Q: What chemical problem does this site on the Mycobacterium tuberculosis FkbM family methyltransferase pose for a nanobody?

A: It is a largely helical surface where acidic, basic and hydrophobic side chains lie close together. A binder has to cover the greasy parts without burying unpartnered charges. All structures and binding outcomes here are computed, not measured.

Q: The sequences follow, each numbered sequentially rather than by an antibody scheme.

Target: MQRSASTDPLWECRRCALGDVDGTISINVAGNEGASSSVLPMLKRHQDAFPPANYVGAQRVPIHRLDSVAADVLRPNDIAFLKIDVQGFEKQVIAGGDSTVHDRCVGMQLELSFQPLYEGGMLIREALDLVDSLGFTLSGLQPGFTDPRNGRMLQADGIFFRGSD

Starting nanobody: QVQLVESGGGLVRTGGSLRLSCAASGSILRRYRLKWYRQAPGLQREWIATINKFLSSDYASSVEGRFTGSRENEETVYLYLNNLEPEDTAVYYCEVSSFGRRRVYWGQGTQVTVSS

Folding the sequences together gives this model.
């Protein structure tokens, strides 16, 4: 994401985590160039399925609510599509964006977990109920992280749009 | 076609409790955002709570810890008012709103009176 923004004038990048509070938080840094980094402890199933994702350290970063960031980057009449890929912290990101999600978001992409990969992470049933309660309907599903040892899909990306009112 | 009805208000002594409800026609509460407001005599209407089903609900600081909402079905939302004080005397309203607040509906309100 950051690399694309540095070469495209339509992109803006912020170096922070998103969650349900403003402040500072520790993020666990993964060995796969940070791709599986998360605020949450990684579970053995994830570690066994892709060992390069194991945590190699921790870093202190700013954390903000989505509502705080959106007030800064969205103009009053902008509408948004929200893509969330935060490795188990999806519920907290949505909670911190209560106004933005309800007032500005016409669609959402959310990483859905079929099995626990991070301690406390939201599984697909809870995720579908949550986004339905926010007024979204599942419109597409793209396969994702698959355990190479047995072929079990562990995650997929859900694409959601609001239904008719 | 949307109808909202608040109920459960009444007269209660300081320290007492009440359960307010907001009933809506159809399944509107499933997908619409629900908030509670109150209006004390001579004052402006004040937001006091936003009631969520799967996320934590939000409360104004004046009522946090004393008021609790529940959104467990598609027809009715509850607001439990505990440890009531005379300053909580007001007409209580529920508001439901669609995406972007394109449609906003209010109930007629229910009176809560807290005596000393």
């Amino acid at each position: 994401m950051q690399r694309s923004a540095s070469t495209d004038p339509l992109w803006e990048c912020r170096r922070c985590a998103l969650g349900d509070v403003d402040g500072t938080i520790s993020i666990n840094v993964a060995g796969n160039e940070g791709a599986s980094s998360s605020v949450l402890p990684m579970l053995k199933r994830h570690q066994d399925a892709f060992p390069p994702a194991n945590y190699v350290g921790a870093q202190r970063v700013p954390i903000h609510r989505l509502d705080s960031v959106a007030a800064d980057v969205l103009r009053p009449n902008d509408i948004a599509f929200l893509k969330i890929d935060v490795q188990g912290f999806e519920k907290q990101v949505i909670a911190g964006g209560d106004s933005t999600v309800h007032d500005r978001c016409v669609g959402m992409q959310l990483e859905l977990s079929f099995q626990p990969l991070y301690e406390g992470g939201m599984l697909i049933r809870e995720a579908l109920d949550l986004v339905d309660s926010l007024g979204f309907t599942l419109s597409g599903l793209q396969p994702g992280f698959t355990d190479p040892r047995n072929g079990r899909m562990l995650q997929a990306d859900g694409i959601f749009f609001r239904g008719s009112d | 076609q949307v109808q909202l009805v608040e109920s459960g208000g009444g007269l209660v002594r300081t320290g007492g409790s009440l359960r307010l409800s907001c009933a809506a026609s159809g399944s509107i509460l499933r997908r619409y955002r629900l908030k509670w407001y109150r209006q004390a005599p001579g004052l402006q209407r004040e937001w006091i709570a936003t009631i969520n089903k799967f996320l934590s609900s939000d409360y104004a600081s004046s009522v946090e810890g004393r008021f609790t909402g529940s959104r467990e079905n598609e027809e009715t939302v509850y607001l439990y008012l505990n440890n009531l004080e005379p300053e909580d005397t007001a007409v209580y309203y529920c508001e439901v709103s669609s995406f972007g607040r394109r449609r906003v509906y209010w109930g007629q309100g229910t009176q809560v009176t807290v005596s000393s």

What does R101G do in the binder's CDR3?

A: Arg101 only grazes target Asp103, yet the mutation is predicted to be damaging. The mutant has no reliable docked structure, so contacts cannot explain this. Glycine may loosen the loop.

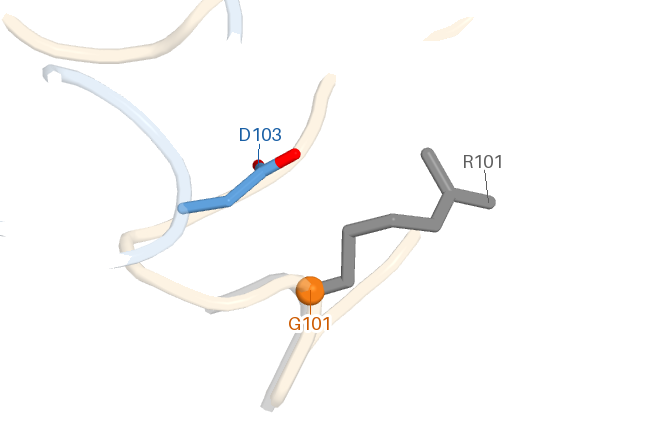
R101G beside target Asp103, with the old side chain gray, the new one orange and target residues blue. In every panel, a dashed line is a polar contact in that particular model; the description keeps to bonds found in a majority of the models.

Q: What about N52R in CDR2?

A: Asn52 brushes target Asp98. Predicted affinity increases, making this the best design so far. Arg52 forms a salt bridge with Asp98, and binder Asp58 no longer crowds that acid. These gains probably outweigh placing the arginine near target Arg65.

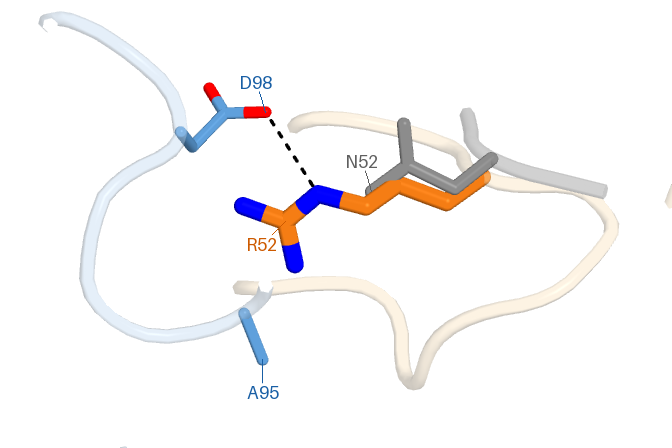
N52R with target Ala95 and Asp98.

Q: With Arg52 in place, how does F54M fare?

A: Phe54, also in CDR2, rests against target Asp129, Leu130 and Ser133. Methionine is predicted to be tolerated, without a gain, so phenylalanine stays. Met54 still covers Asp129 and Leu130, suggesting that a ring is not essential.

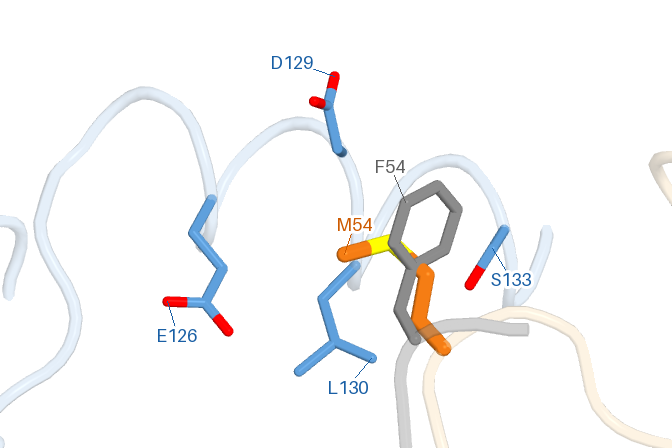
F54M with target Glu126, Asp129, Leu130 and Ser133.

Q: And G100Y in CDR3?

A: Gly100 makes a backbone-to-backbone hydrogen bond with target His102. Predicted affinity decreases, and the mutant's placement is uncertain. Such a close approach may leave little room for a bulky ring.

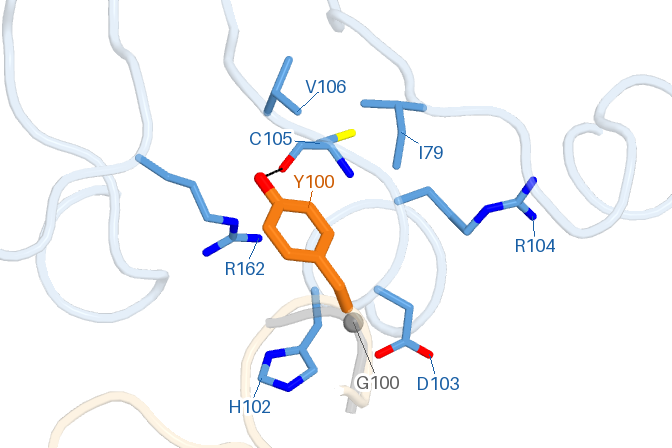
G100Y with target Ile79, His102 through Val106, and Arg162.

Q: What happens with F54P?

A: This replaces the ring lying over target Asp129, Leu130 and Ser133, and is predicted to be severely damaging. No dependable binding mode emerges. Proline has little reach and restricts the backbone, so it could both uncover the patch and distort CDR2.

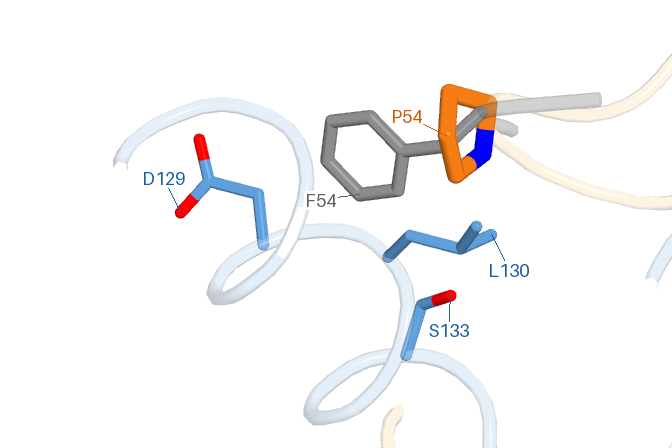
F54P with target Asp129, Leu130 and Ser133.

Q: And next door, L55Q?

A: Leu55 nestles among target Lys91, Ala95 and Leu130. Predicted affinity decreases sharply, with no trustworthy structure of the complex. A polar amide presumably suits this hydrocarbon-lined spot poorly.

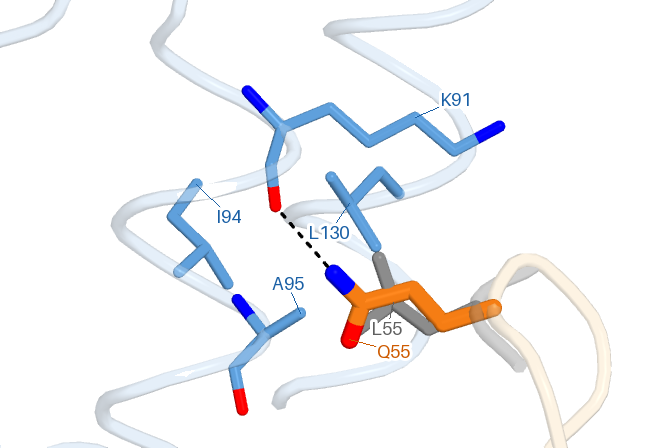
L55Q with target Lys91, Ile94, Ala95 and Leu130.

Q: What does D58M do?

A: In the best design so far, CDR2's Asp58 forms a salt bridge with target Arg65. The mutation is predicted to be highly advantageous and is carried forward. Met58 lies against target Asp98. Binder Arg52 now touches Ala95 and hydrogen-bonds to its backbone, while binder Arg31 gains a bond to the backbone of target Phe136. Trading an acid near Asp98 for a nonpolar contact may let both loops settle.

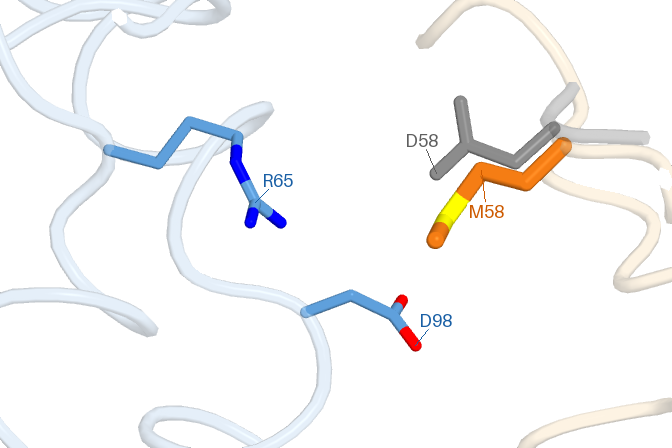
D58M with target Arg65 and Asp98.

Q: How does F99E in CDR3 compare with that design?

A: Phe99 contacts the target from His102 through Val106, plus Arg162. Predicted affinity decreases steeply. Glu99 forms a salt bridge with Arg162 but gives up the rest, and binder Arg31 loses its Phe136 bond. An ion pair apparently cannot replace the ring's broad coverage.

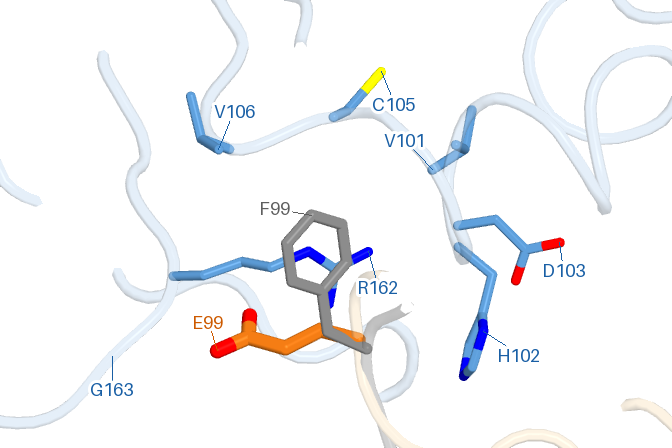
F99E with target Val101, His102, Asp103, Cys105, Val106, Arg162 and Gly163.

Q: What about M58N?

A: Met58 leans on target Asp98, and swapping it is predicted to be damaging. Asn58 finds no lasting partner, and the Arg31 bond to target Phe136 disappears. Since asparagine is also neutral, methionine's length and nonpolar surface probably contribute beyond removing a charge.

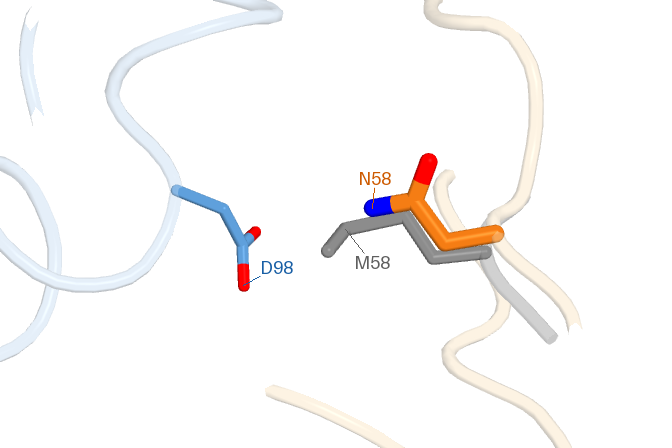
M58N with target Asp98.

Q: And L55E?

A: Leu55 still sits against target Lys91, Ala95 and Leu130. Predicted affinity decreases greatly, and the docking is unreliable. Even with a lysine nearby, shedding water from a carboxylate here is probably too costly.

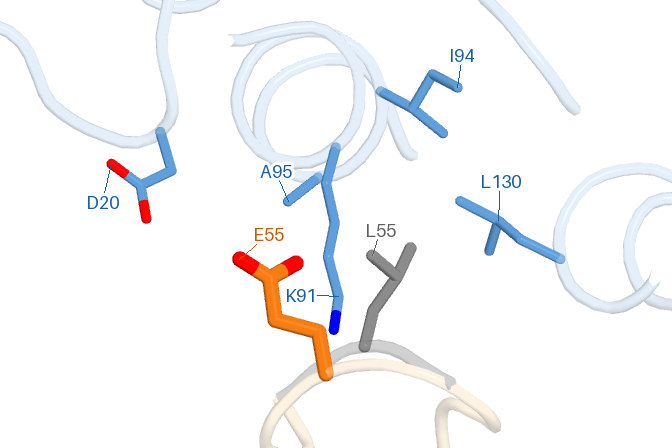
L55E, laid onto the earlier design's pose, with target Asp20, Lys91, Ile94, Ala95 and Leu130.

Q: How does F54Y fare?

A: Phe54 covers target Asp129, Leu130 and Ser133. Predicted affinity is essentially unchanged, and phenylalanine is retained. Tyr54 touches the same residues, so its hydroxyl seems to add little.

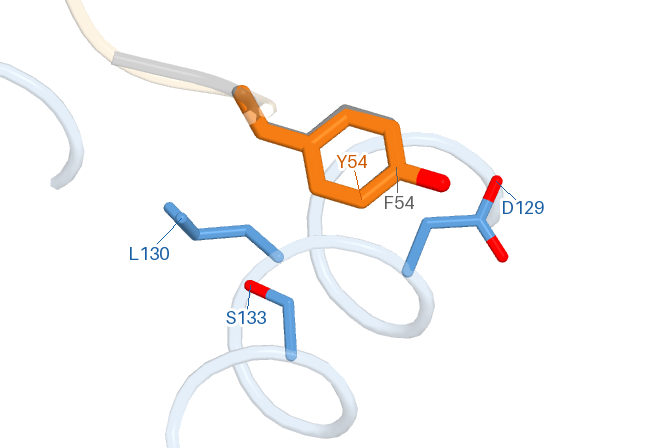
F54Y with target Asp129, Leu130 and Ser133.

Q: What does R33E do in CDR1?

A: Arg33 forms salt bridges with target Asp98 and Asp103, hydrogen-bonds to Ser99 and touches His102. Reversing its charge is predicted to be damaging. Glu33 keeps the His102 contact but likely repels Asp98, and Arg31's Phe136 bond is lost. New hydrogen bonds from binder Ser97 and Ser98 to His102 apparently fail to compensate.

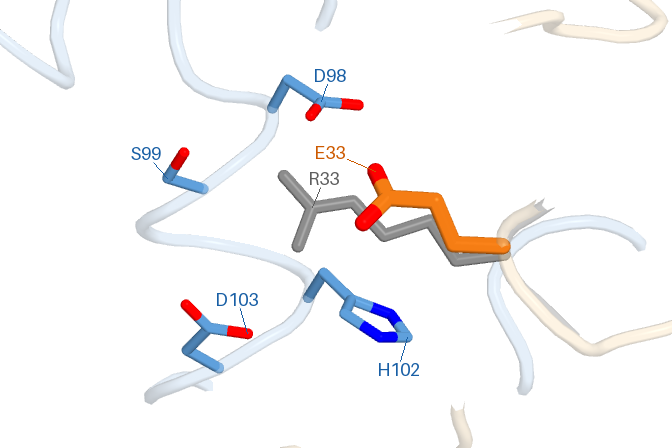
R33E with target Asp98, Ser99, His102 and Asp103.

Q: And F54E?

A: This exchanges the ring over target Asp129, Leu130 and Ser133 for an acid. Predicted affinity decreases. Glu54 touches the same residues and binder Lys53 reaches Ser133, but binder Arg30, Arg31 and Arg52 lose interactions with target Asp132, Phe136 and Ala95, respectively. A negative charge beside Asp129 may unsettle the wider fit.

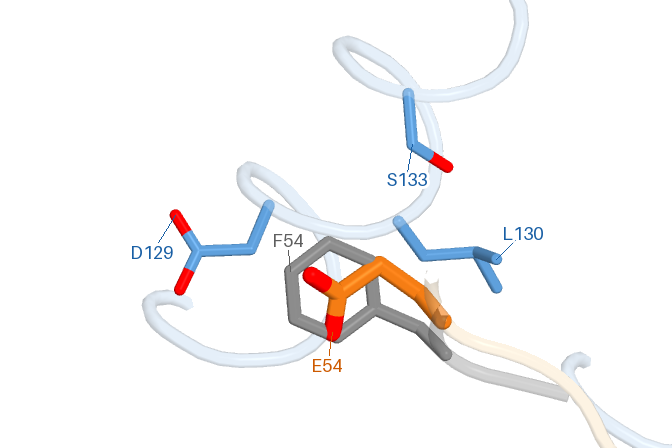
F54E with target Asp129, Leu130 and Ser133.

Q: What about R31Y in CDR1?

A: Arg31 forms a salt bridge with target Asp132, touches Gly135, and hydrogen-bonds to Thr137 and the backbones of Asp132 and Phe136. Tyrosine is predicted to be damaging. It merely skims Asp132, probably because it lacks arginine's charge and array of hydrogen-bond donors.

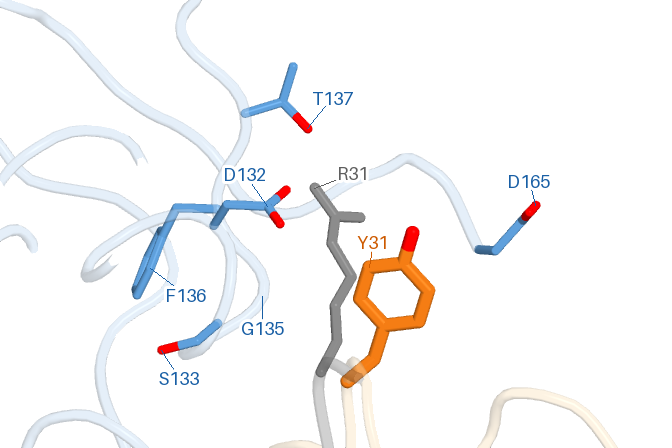
R31Y with target Asp132, Ser133, Gly135, Phe136, Thr137 and Asp165.

Q: And R31E?

A: The same arginine network around target Asp132 is at stake, and predicted affinity decreases. Glu31 makes only glancing contact with Gly135, though binder Lys53 gains contact with Ser133. A carboxylate cannot donate to backbone carbonyls and likely repels Asp132.

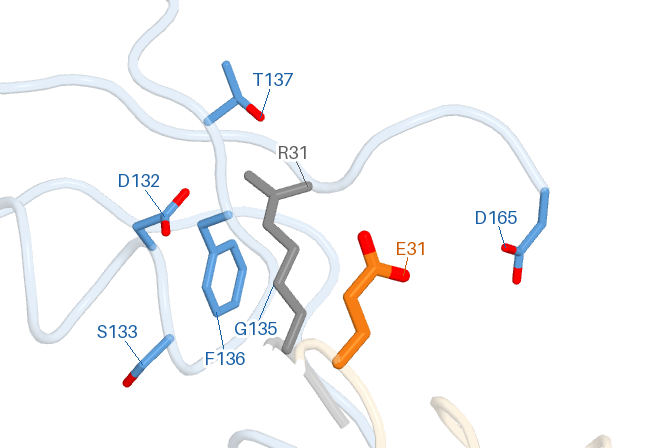
R31E with target Asp132, Ser133, Gly135, Phe136, Thr137 and Asp165.

Q: What happens with Y32H, also in CDR1?

A: Tyr32 has only marginal contact with target Asp165. The mutation is predicted to be advantageous and joins the best design so far. His32 itself just brushes target Ser133. Binder Lys53 now meets Ser133, and binder Arg33 gains a hydrogen bond to His102 while losing its links to Ser99 and Asp103. The benefit may be indirect, but these mixed changes do not clearly explain it.

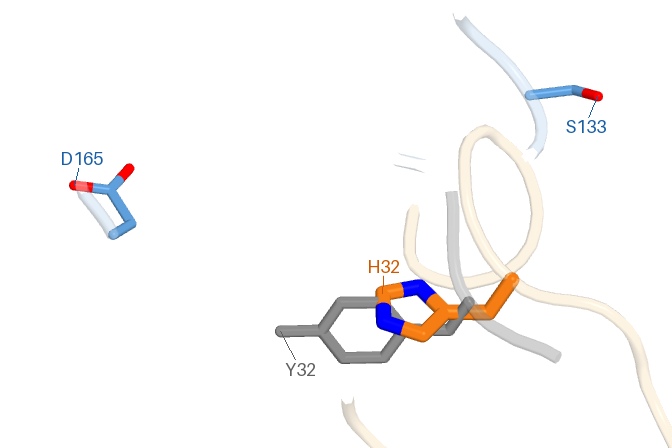
Y32H with target Ser133 and Asp165.

Q: With His32 in place, what does L55V do?

A: Leu55 reaches target Lys91, Ala95 and Leu130. Predicted affinity decreases with valine, which keeps Lys91 and Ala95 but misses Leu130. Binder Arg52 adds contact with Asp98, but the new Arg33 and Lys53 interactions vanish. Length seems to matter here as well as hydrophobicity.

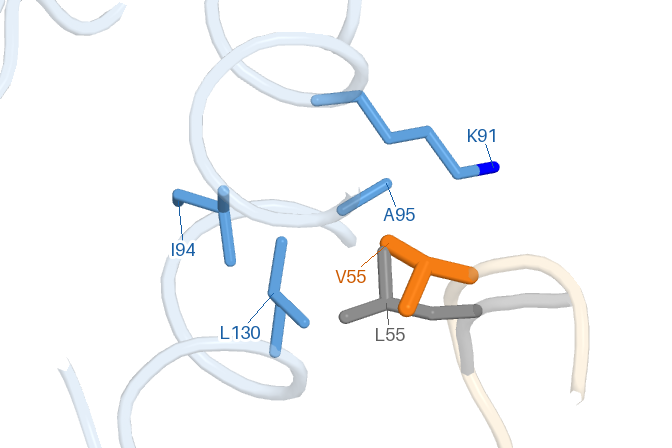
L55V with target Lys91, Ile94, Ala95 and Leu130.

Q: And F54M on this background?

A: Phe54 contacts target Asp129, Leu130 and Ser133, and its backbone now hydrogen-bonds to Lys91. The mutation is predicted to be tolerated, with no gain, and is not kept. Met54 lacks the Lys91 bond and Ser133 contact, so nonpolar cover over Asp129 and Leu130 may suffice.

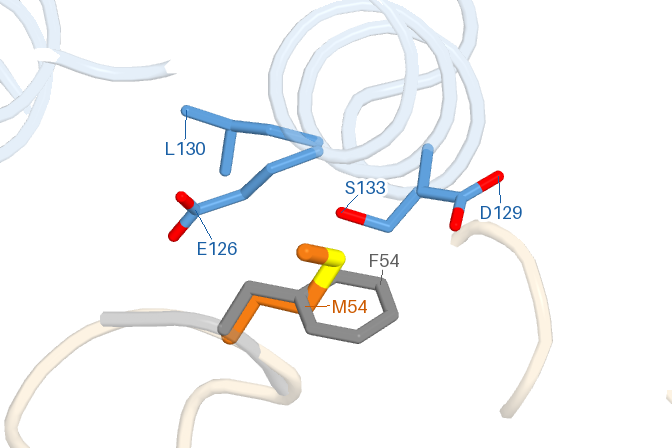
F54M with target Glu126, Asp129, Leu130 and Ser133.

Q: Which design is best overall?

A: The one carrying N52R, D58M and Y32H. Its interface is confidently modelled, and its predicted affinity is far above the starting nanobody's.

Final nanobody: QVQLVESGGGLVRTGGSLRLSCAASGSILRRHRLKWYRQAPGLQREWIATIRKFLSSMYASSVEGRFTGSRENEETVYLYLNNLEPEDTAVYYCEVSSFGRRRVYWGQGTQVTVSS

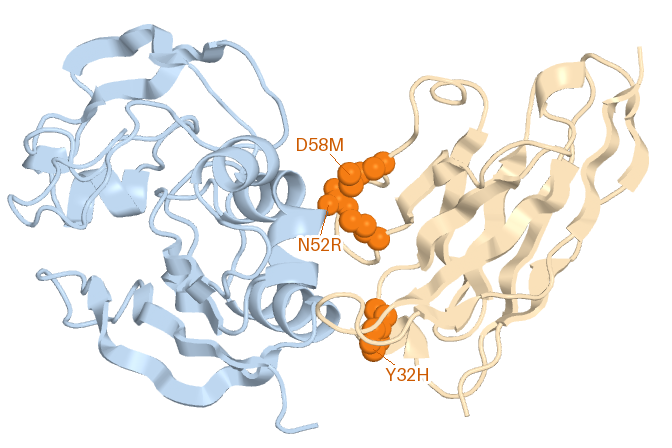
The whole final complex, with the target pale blue, the binder pale orange and the side chains that differ from the start as orange spheres.

Q: What does this target want from a binder?

A: The predictions favor positive charge facing its acids: binder Arg30 and Arg31 at target Asp132, and binder Arg33 and Arg52 at target Asp98. They also favor nonpolar side chains with enough reach: leucine at binder position 55 by Ala95 and Leu130, phenylalanine, tyrosine or methionine at 54, methionine at 58, and phenylalanine at 99 across the His102 to Val106 stretch. Glycine suits position 100, where the backbones meet. Histidine at 32 and arginine at 101 are preferred to the alternatives tried, for less clear reasons.

They disfavor acids at binder positions 31, 33, 54, 55, 58 and 99, even where a salt bridge forms. Also disfavored are tyrosine at 31 or 100, proline at 54, and polar or shorter side chains at 55 and 58.